Q: The target is a MarR family DNA-binding transcriptional regulator from Actinomycetes.

Target sequence: MESEGDPVDRLIAAWERELPAVLYPTSELTKRIMLLSGELNEATRLVLRDLGLTTAEFDVIVTLRRSGAPYRQKPSDLSRSLLLSSGGTSNVTNQLVRRGLVVREPDPDDGRGTQIRLTDEGVALAEKAVAASAAAHDELWTDVPPETLKAAAEALRALSTPGRQATRPRHTQSRS

Starting minibinder: MTLRQMRRFLERLARMIAEAQDELKNNPSESPAIRAQKRNELSFLIDVYKELLAMYREKKARVEATGGSPDQ

Here is the predicted structure of the unmutated complex.
Amino acid sequence: MESEGDPVDRLIAAWERELPAVLYPTSELTKRIMLLSGELNEATRLVLRDLGLTTAEFDVIVTLRRSGAPYRQKPSDLSRSLLLSSGGTSNVTNQLVRRGLVVREPDPDDGRGTQIRLTDEGVALAEKAVAASAAAHDELWTDVPPETLKAAAEALRALSTPGRQATRPRHTQSRS
Amino acid sequence: MTLRQMRRFLERLARMIAEAQDELKNNPSESPAIRAQKRNELSFLIDVYKELLAMYREKKARVEATGGSPDQ
Repeated sequence: MESEGDPVDRLIAAWERELPAVLYPTSELTKRIMLLSGELNEATRLVLRDLGLTTAEFDVIVTLRRSGAPYRQKPSDLSRSLLLSSGGTSNVTNQLVRRGLVVREPDPDDGRGTQIRLTDEGVALAEKAVAASAAAHDELWTDVPPETLKAAAEALRALSTPGRQATRPRHTQSRS
Repeated sequence: MTLRQMRRFLERLARMIAEAQDELKNNPSESPAIRAQKRNELSFLIDVYKELLAMYREKKARVEATGGSPDQ
């Protein structure tokens, strides 16, 4: 009999013994999503390290690349897309300017504002980084049957409820 | 999982834990909510690592008792 399971099964079993009240019918799903997300993020981080990019730099240049030519956005739009503070966005943008990957341009619709745009070098690096990250993510699934991947994606899509109330101004509950 | 697969997964988890620790150390001015989320994720990764390490030690003992190899 398979008494051990995998490490997530054992972690759940430990909570069943020590404090069962913290387990919900959804706890296994939540923990498995957390672990897989961490593995995907680590795969990206290793790629970015080899390319000399921080995660924050990667997020900015990928967001700009994805927005379409001319690969330009307001700092406020970047902050909102990346869930960064305005100060955090400014720091990363300064780093990217110093590296020649983005430039600041006057905003034609706001005489005092600026927009942030990828340089040609920024476009090239963003494309290289996205491709390498996507390949690294794909490799995580090498031994998983295609039908299992399709079923998992469909199930996760069903869990992505458009009407879910996620922005309530209450204290965030712990997740572990 | 084989012993080899477990060892590679342990190495991967160790890197993830080290990175999560570095993120908390290197970003002290992030919002309390983001920092709390990162601490919860780190704690979870450590718990998973401990369980996998225990599984690895148990399987390694069984494999060695039967003369097996890391691919079992």

A: All structures and outcomes here are computed predictions, not measurements.

Q: In the first trial, binder E19 on helix 1 forms a salt bridge with target R45. Would E19H hurt how the binder sticks?

A: No, it's actually predicted to help, and this becomes the parent sequence. H19 still rests against R45 but loses the salt bridge, so the contacts don't explain the gain.

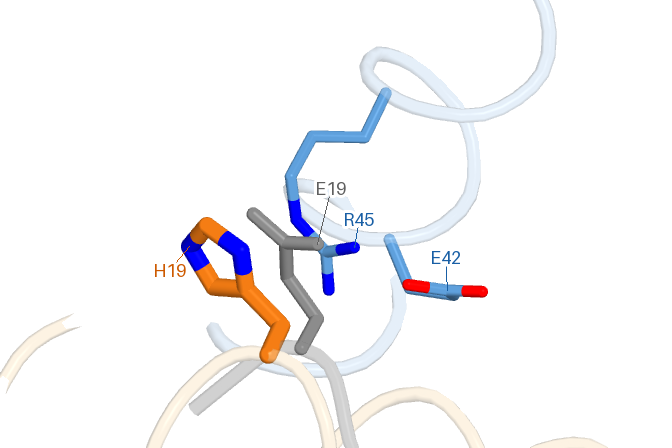
E19H beside target E42 and R45, with the old side chain gray, the new one orange and target residues blue. Each close-up shows one of several predicted models, with close polar atoms joined by dashes; the text counts only contacts that most of the models share.

Q: Nearby, binder R15 pairs with target E42 and touches L46. Is binding impaired by R15V?

A: Yes, severely, in the prediction. No reliable bound arrangement emerges, plausibly because valine has neither the reach nor the charge to engage E42.

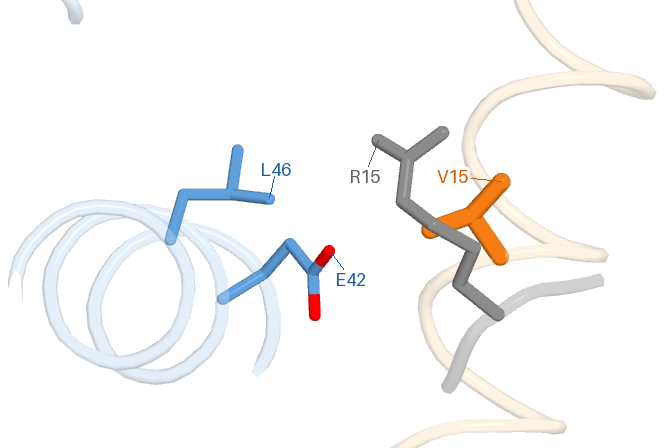
R15V with target E42 and L46.

Q: Binder F9, on helix 1, lies against target L35 and E39. Does the F9Y variant lose affinity?

A: No, predicted affinity is preserved, though the parent sequence keeps F9. Tyrosine gains a hydrogen bond to E39 and loses contact with L35, perhaps an even trade.

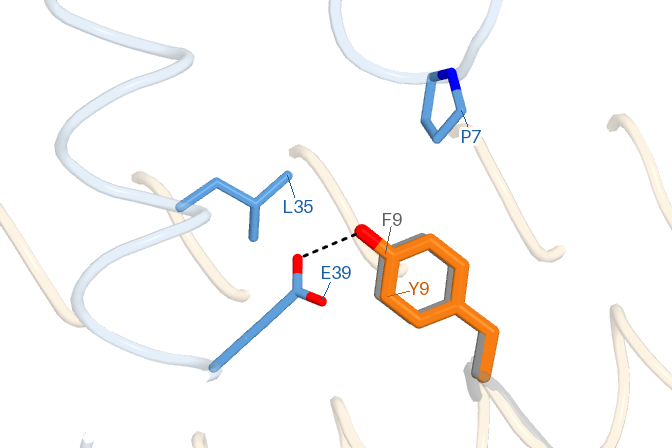
F9Y with target P7, L35 and E39.

Q: On helix 2, binder F44 sits among target L11, K31, M34 and L35. Binder D47 touches target L11, E51 meets target P7, R10 and L11, and E58 pairs with R10. How does F44L/D47E/E51K/E58H stack up against the parent sequence?

A: Far behind it in predicted binding, with no dependable placement. Shrinking the aromatic side chain and removing acids near the positive R10 could both contribute.

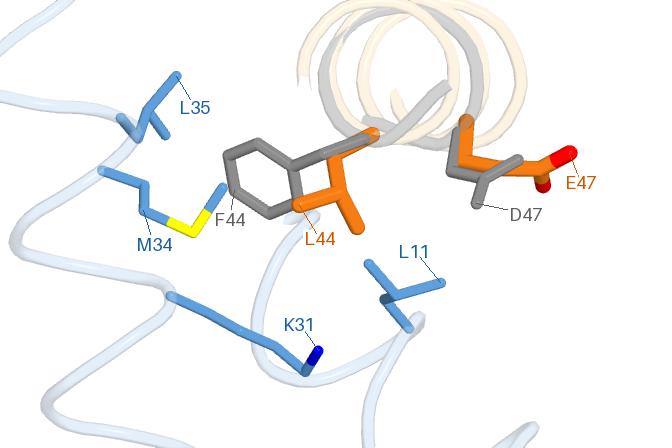
F44L and D47E, laid onto the earlier design's pose, with target L11, K31, M34 and L35.

Q: Binder E41, a turn from F44 and its hydrophobic patch, has no steady contact. Does E41Y/F44W strengthen binding?

A: Yes, modelled binding strengthens, and both substitutions carry forward. Y41 covers target G38, whose lack of a side chain leaves room for a ring. W44 trades target L35 for V8 and hydrogen-bonds to the K31 backbone, which phenylalanine's side chain cannot do. Either substitution could be responsible.

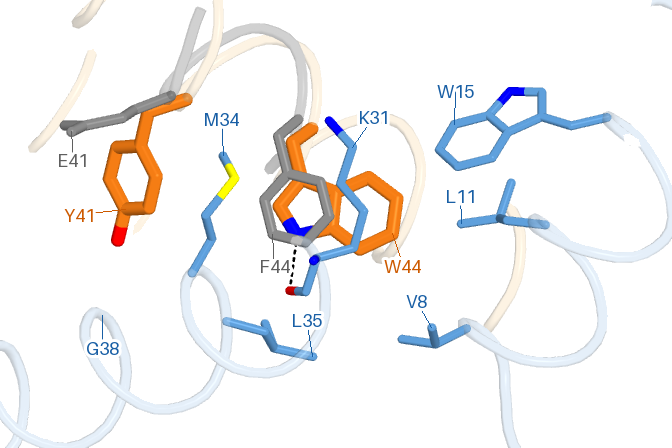
E41Y/F44W with target V8, L11, W15, K31, M34, L35 and G38.

Q: Binder R7 on helix 1 has no lasting contact, F9 now touches target E39, and L45 on helix 2 grazes target L35. Would R7L/F9R/L45I hurt?

A: No, it's expected to help, and all three join the parent sequence. R9 forms a salt bridge with E39, while L7 and I45 add no contacts. The charge pair is a likely contributor, though it isn't tested alone.

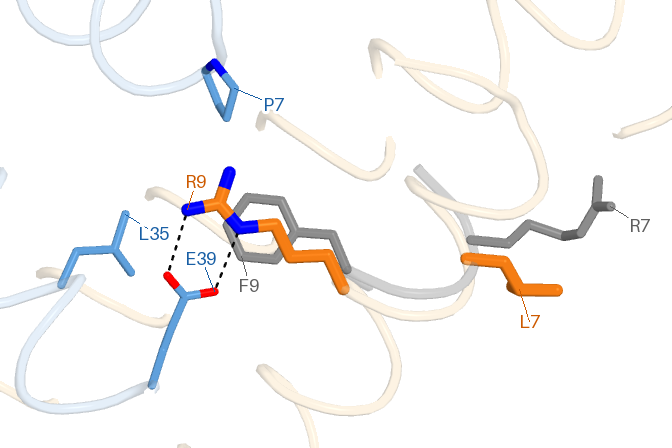
F9R and R7L with target P7, L35 and E39.

Q: Binder L13, on helix 1, only brushes target L35. Is binding impaired by L13K?

A: Yes, it's predicted to be impaired. K13 lies against L35 and pairs with target E39, but binder R9 loses its own bridge to E39, and binder Q5 its hydrogen bond to target D143. The lysine may be competing for an acid that already has partners.

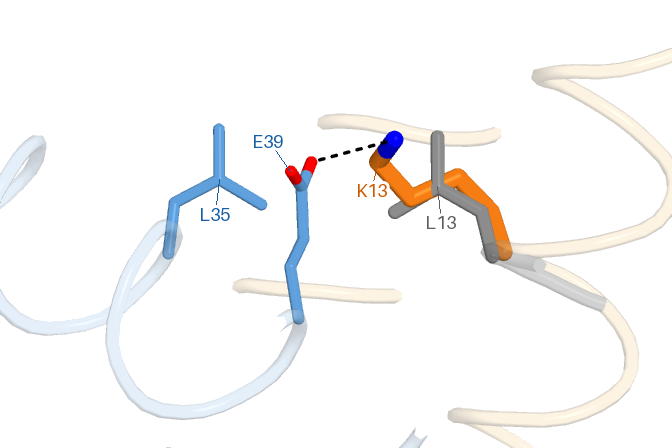
L13K with target L35 and E39.

Q: Binder R9 pairs with target E39, and N40 on helix 2 skims target K31 and M34. Does the R9E/N40T variant lose affinity?

A: Yes, computed affinity drops. T40 still skims M34, but E9 puts a negative charge beside E39, making repulsion the likelier cause.

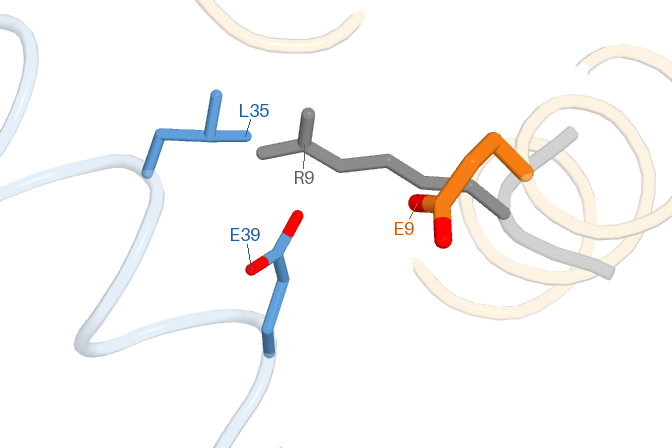
R9E with target L35 and E39.

Q: Binder V48, on helix 2, nestles against target P7, L11 and L35. How does V48L compare with the parent sequence?

A: Behind it in predicted binding. Leucine also reaches target V8, yet binder R12 and R15 lose their packing against target E42. Extra bulk here may shift helix 1.

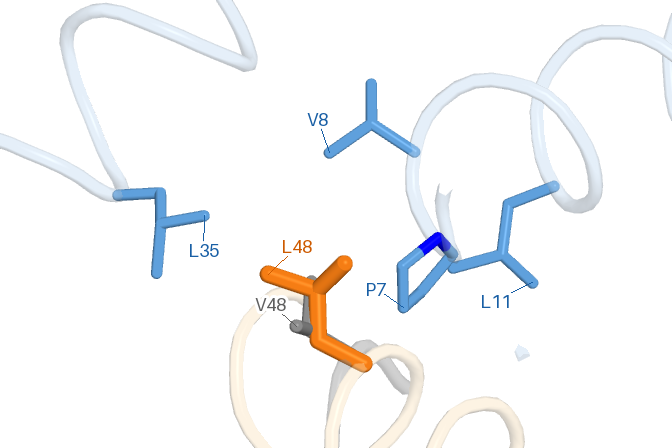
V48L with target P7, V8, L11 and L35.

Q: Binder S69 sits in a loop with no stable target contact. Does S69N strengthen binding?

A: No, modelled binding stays about the same, and S69 remains. Asparagine finds no partner either, probably because the position lies away from the interface.

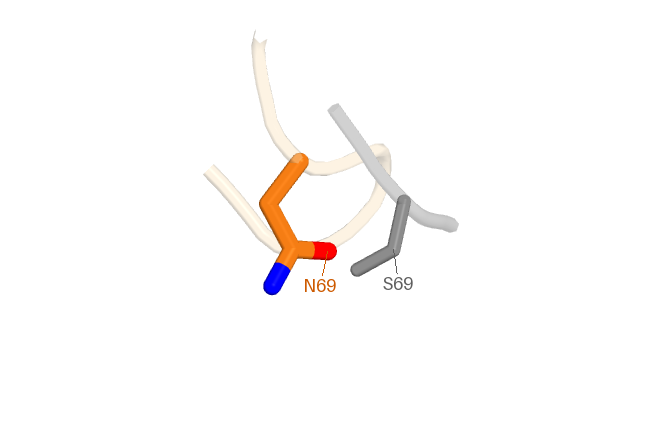
S69N, with no target residue near enough to draw.

Q: Binder R9 and R15 pair with target E39 and E42, while M55 on helix 2 lies across target D6, P7 and R10. Would R9S/R15E/M55A hurt?

A: Yes, it's predicted to hurt badly. S9 loses contact, E15 faces the like-charged E42, and A55 hardly reaches R10. Lost charge pairing and lost packing probably add up.

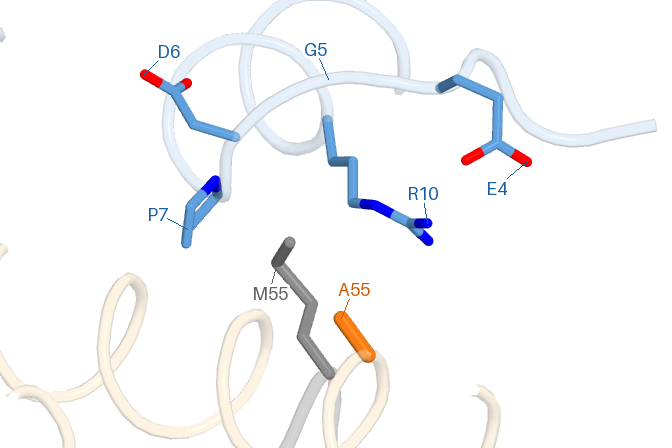
M55A with target E4, G5, D6, P7 and R10.

Q: Binder M16, on helix 1, rests on target G38, E39 and E42, with R9 and V48 placed as before. Is binding impaired by R9Q/M16L/V48I?

A: Yes, predicted binding is greatly impaired, and the binder's placement is uncertain. Glutamine lacks the charge for E39, and leucine and isoleucine may fit poorly, but their effects can't be separated.

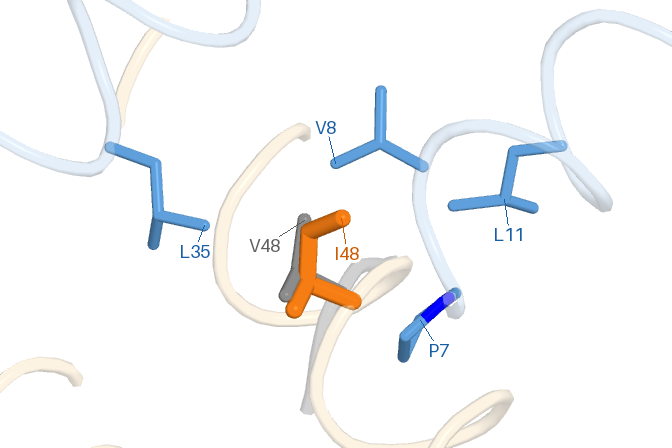
V48I with target P7, V8, L11 and L35.

Q: Binder Q5, on helix 1, hydrogen-bonds to target D143. E11 and Q21 on that helix, and S29 in a binder loop, have no regular contacts. Does the Q5K/E11G/Q21E/S29K variant lose affinity?

A: No, it gains predicted affinity and becomes the parent sequence. K5 forms a salt bridge with D143, while the other three stay off the target. That suggests the new bridge helps, without ruling out indirect effects from the rest.

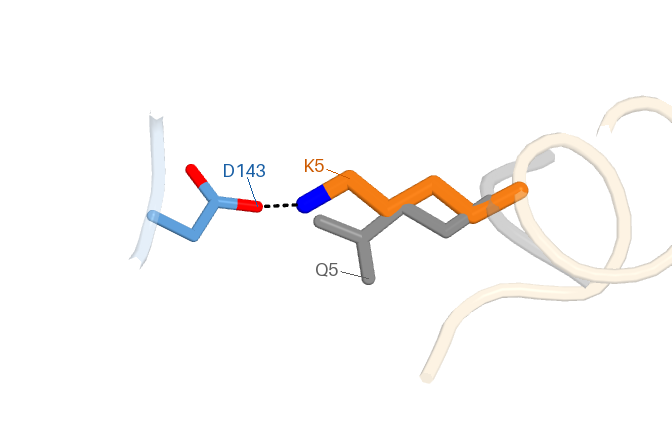
Q5K with target D143.

Q: Along helix 2, binder N40 grazes target K31 and M34, and E51 pairs with target R10 while touching P7 and L11. Binder L52 also meets P7, and R62 pairs with target E4. How does N40K/E51D/L52F/R62Q stack up?

A: Far behind the parent sequence in computed binding. F52 keeps P7, but the shorter D51 loses its salt bridge and L11, and K40 and Q62 have no steady partners. Binder W44 also loses its hydrogen bond, so the damage appears spread along the helix.

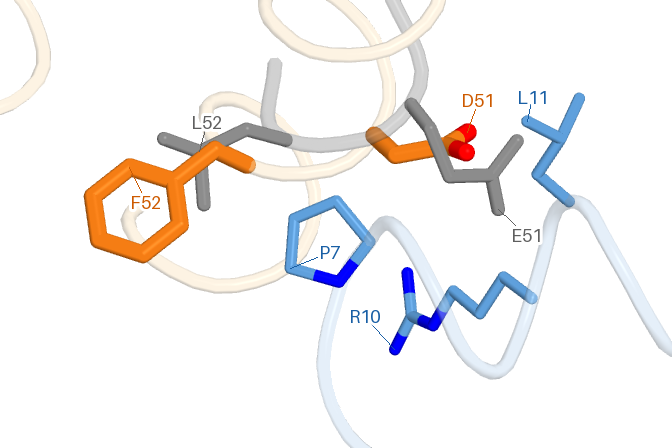
E51D and L52F with target P7, R10 and L11.

Q: Binder R12, on helix 1, pairs with target E39 and touches E42 and L140. Binder V48 now meets target P7 and L35. Does R12K/V48F strengthen binding?

A: No, predicted binding gets much weaker. K12 keeps the charge but loses the contacts, while F48 adds target V8. Arginine's longer reach may matter, and bulk at 48 may again disturb helix 1.

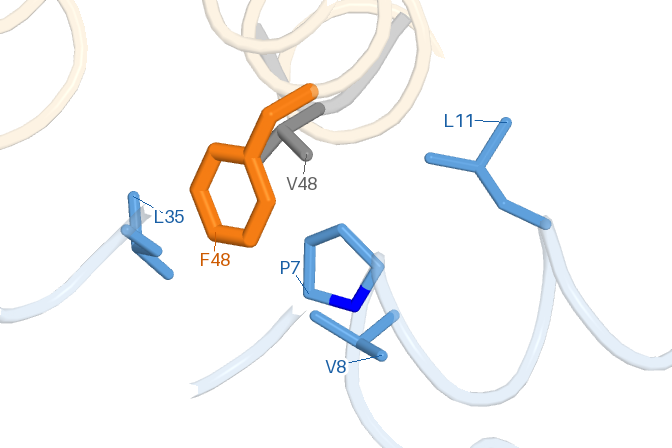
V48F with target P7, V8, L11 and L35.

Q: Binder D47 leans on target L11. Would D47S hurt?

A: No, the prediction shows no real effect, and D47 stays. Serine touches L11 too, so the charge seems unnecessary for this contact.

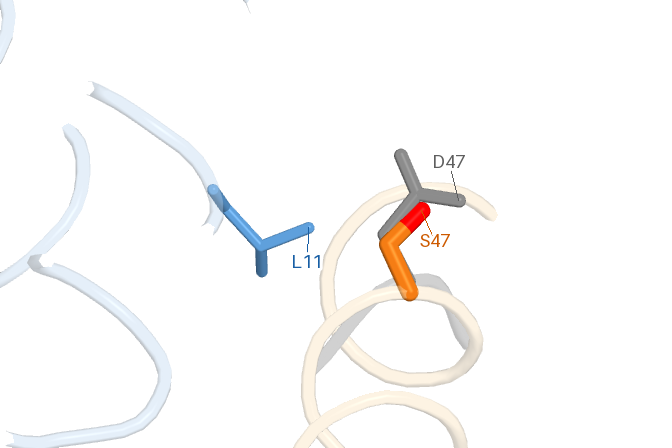
D47S with target L11.

Q: Binder R9 pairs with target E39, and Y41 covers target M34 and G38. Is binding impaired by R9L/Y41F?

A: Yes, modelled binding suffers. L9 merely brushes E39, F41 keeps only G38, and binder R12 slips off target E42 and L140. The missing charge, the missing hydroxyl or both could be the cause.

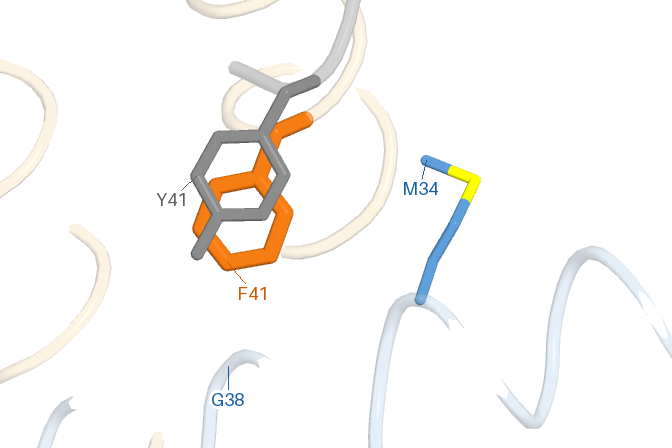
Y41F with target M34 and G38.

Q: Which design comes out best overall?

A: The one carrying Q5K/R7L/F9R/E11G/E19H/Q21E/S29K/E41Y/F44W/L45I. It is predicted to bind far better than the starting design, with a confidently modelled interface.

Final sequence: MTLRKMLRRLGRLARMIAHAEDELKNNPKESPAIRAQKRNYLSWIIDVYKELLAMYREKKARVEATGGSPDQ

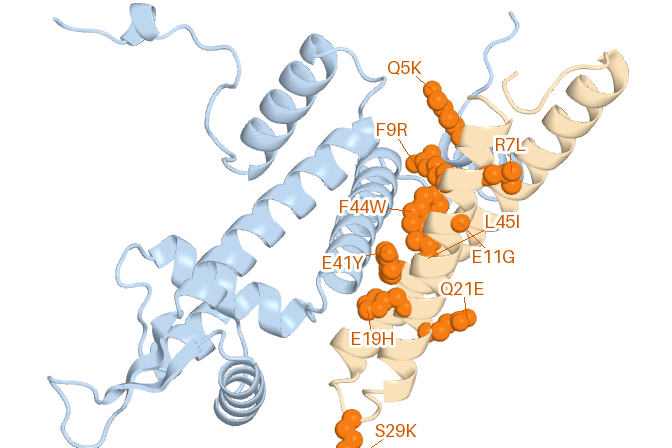
The final complex, with the target pale blue, the binder pale orange and side chains that differ from the start as orange spheres.

Q: What does this target want from a binder?

A: On helix 1, the predictions favor long, positive side chains facing the target's acids: K5 for D143, R9 and R12 for E39, and R15 for E42. Binder M16 packs alongside, and histidine is preferred to glutamate at 19, against target R45.

On helix 2, they favor aromatic Y41 and W44 over the target surface running from G38 and M34 to V8 and L11, a compact valine at 48, and hydrophobic L52 and M55 on target P7. Binder E51 and E58 supply acids for target R10, and binder R62 pairs with target E4. Binder positions 47 and 69 tolerate the polar substitutions tried.

The predictions argue against larger residues at 48, valine at 15, and a lysine at 13 crowding target E39. They also disfavor acids at 9 or 15 and shorter side chains at the main contacts, though that evidence comes largely from combined substitutions.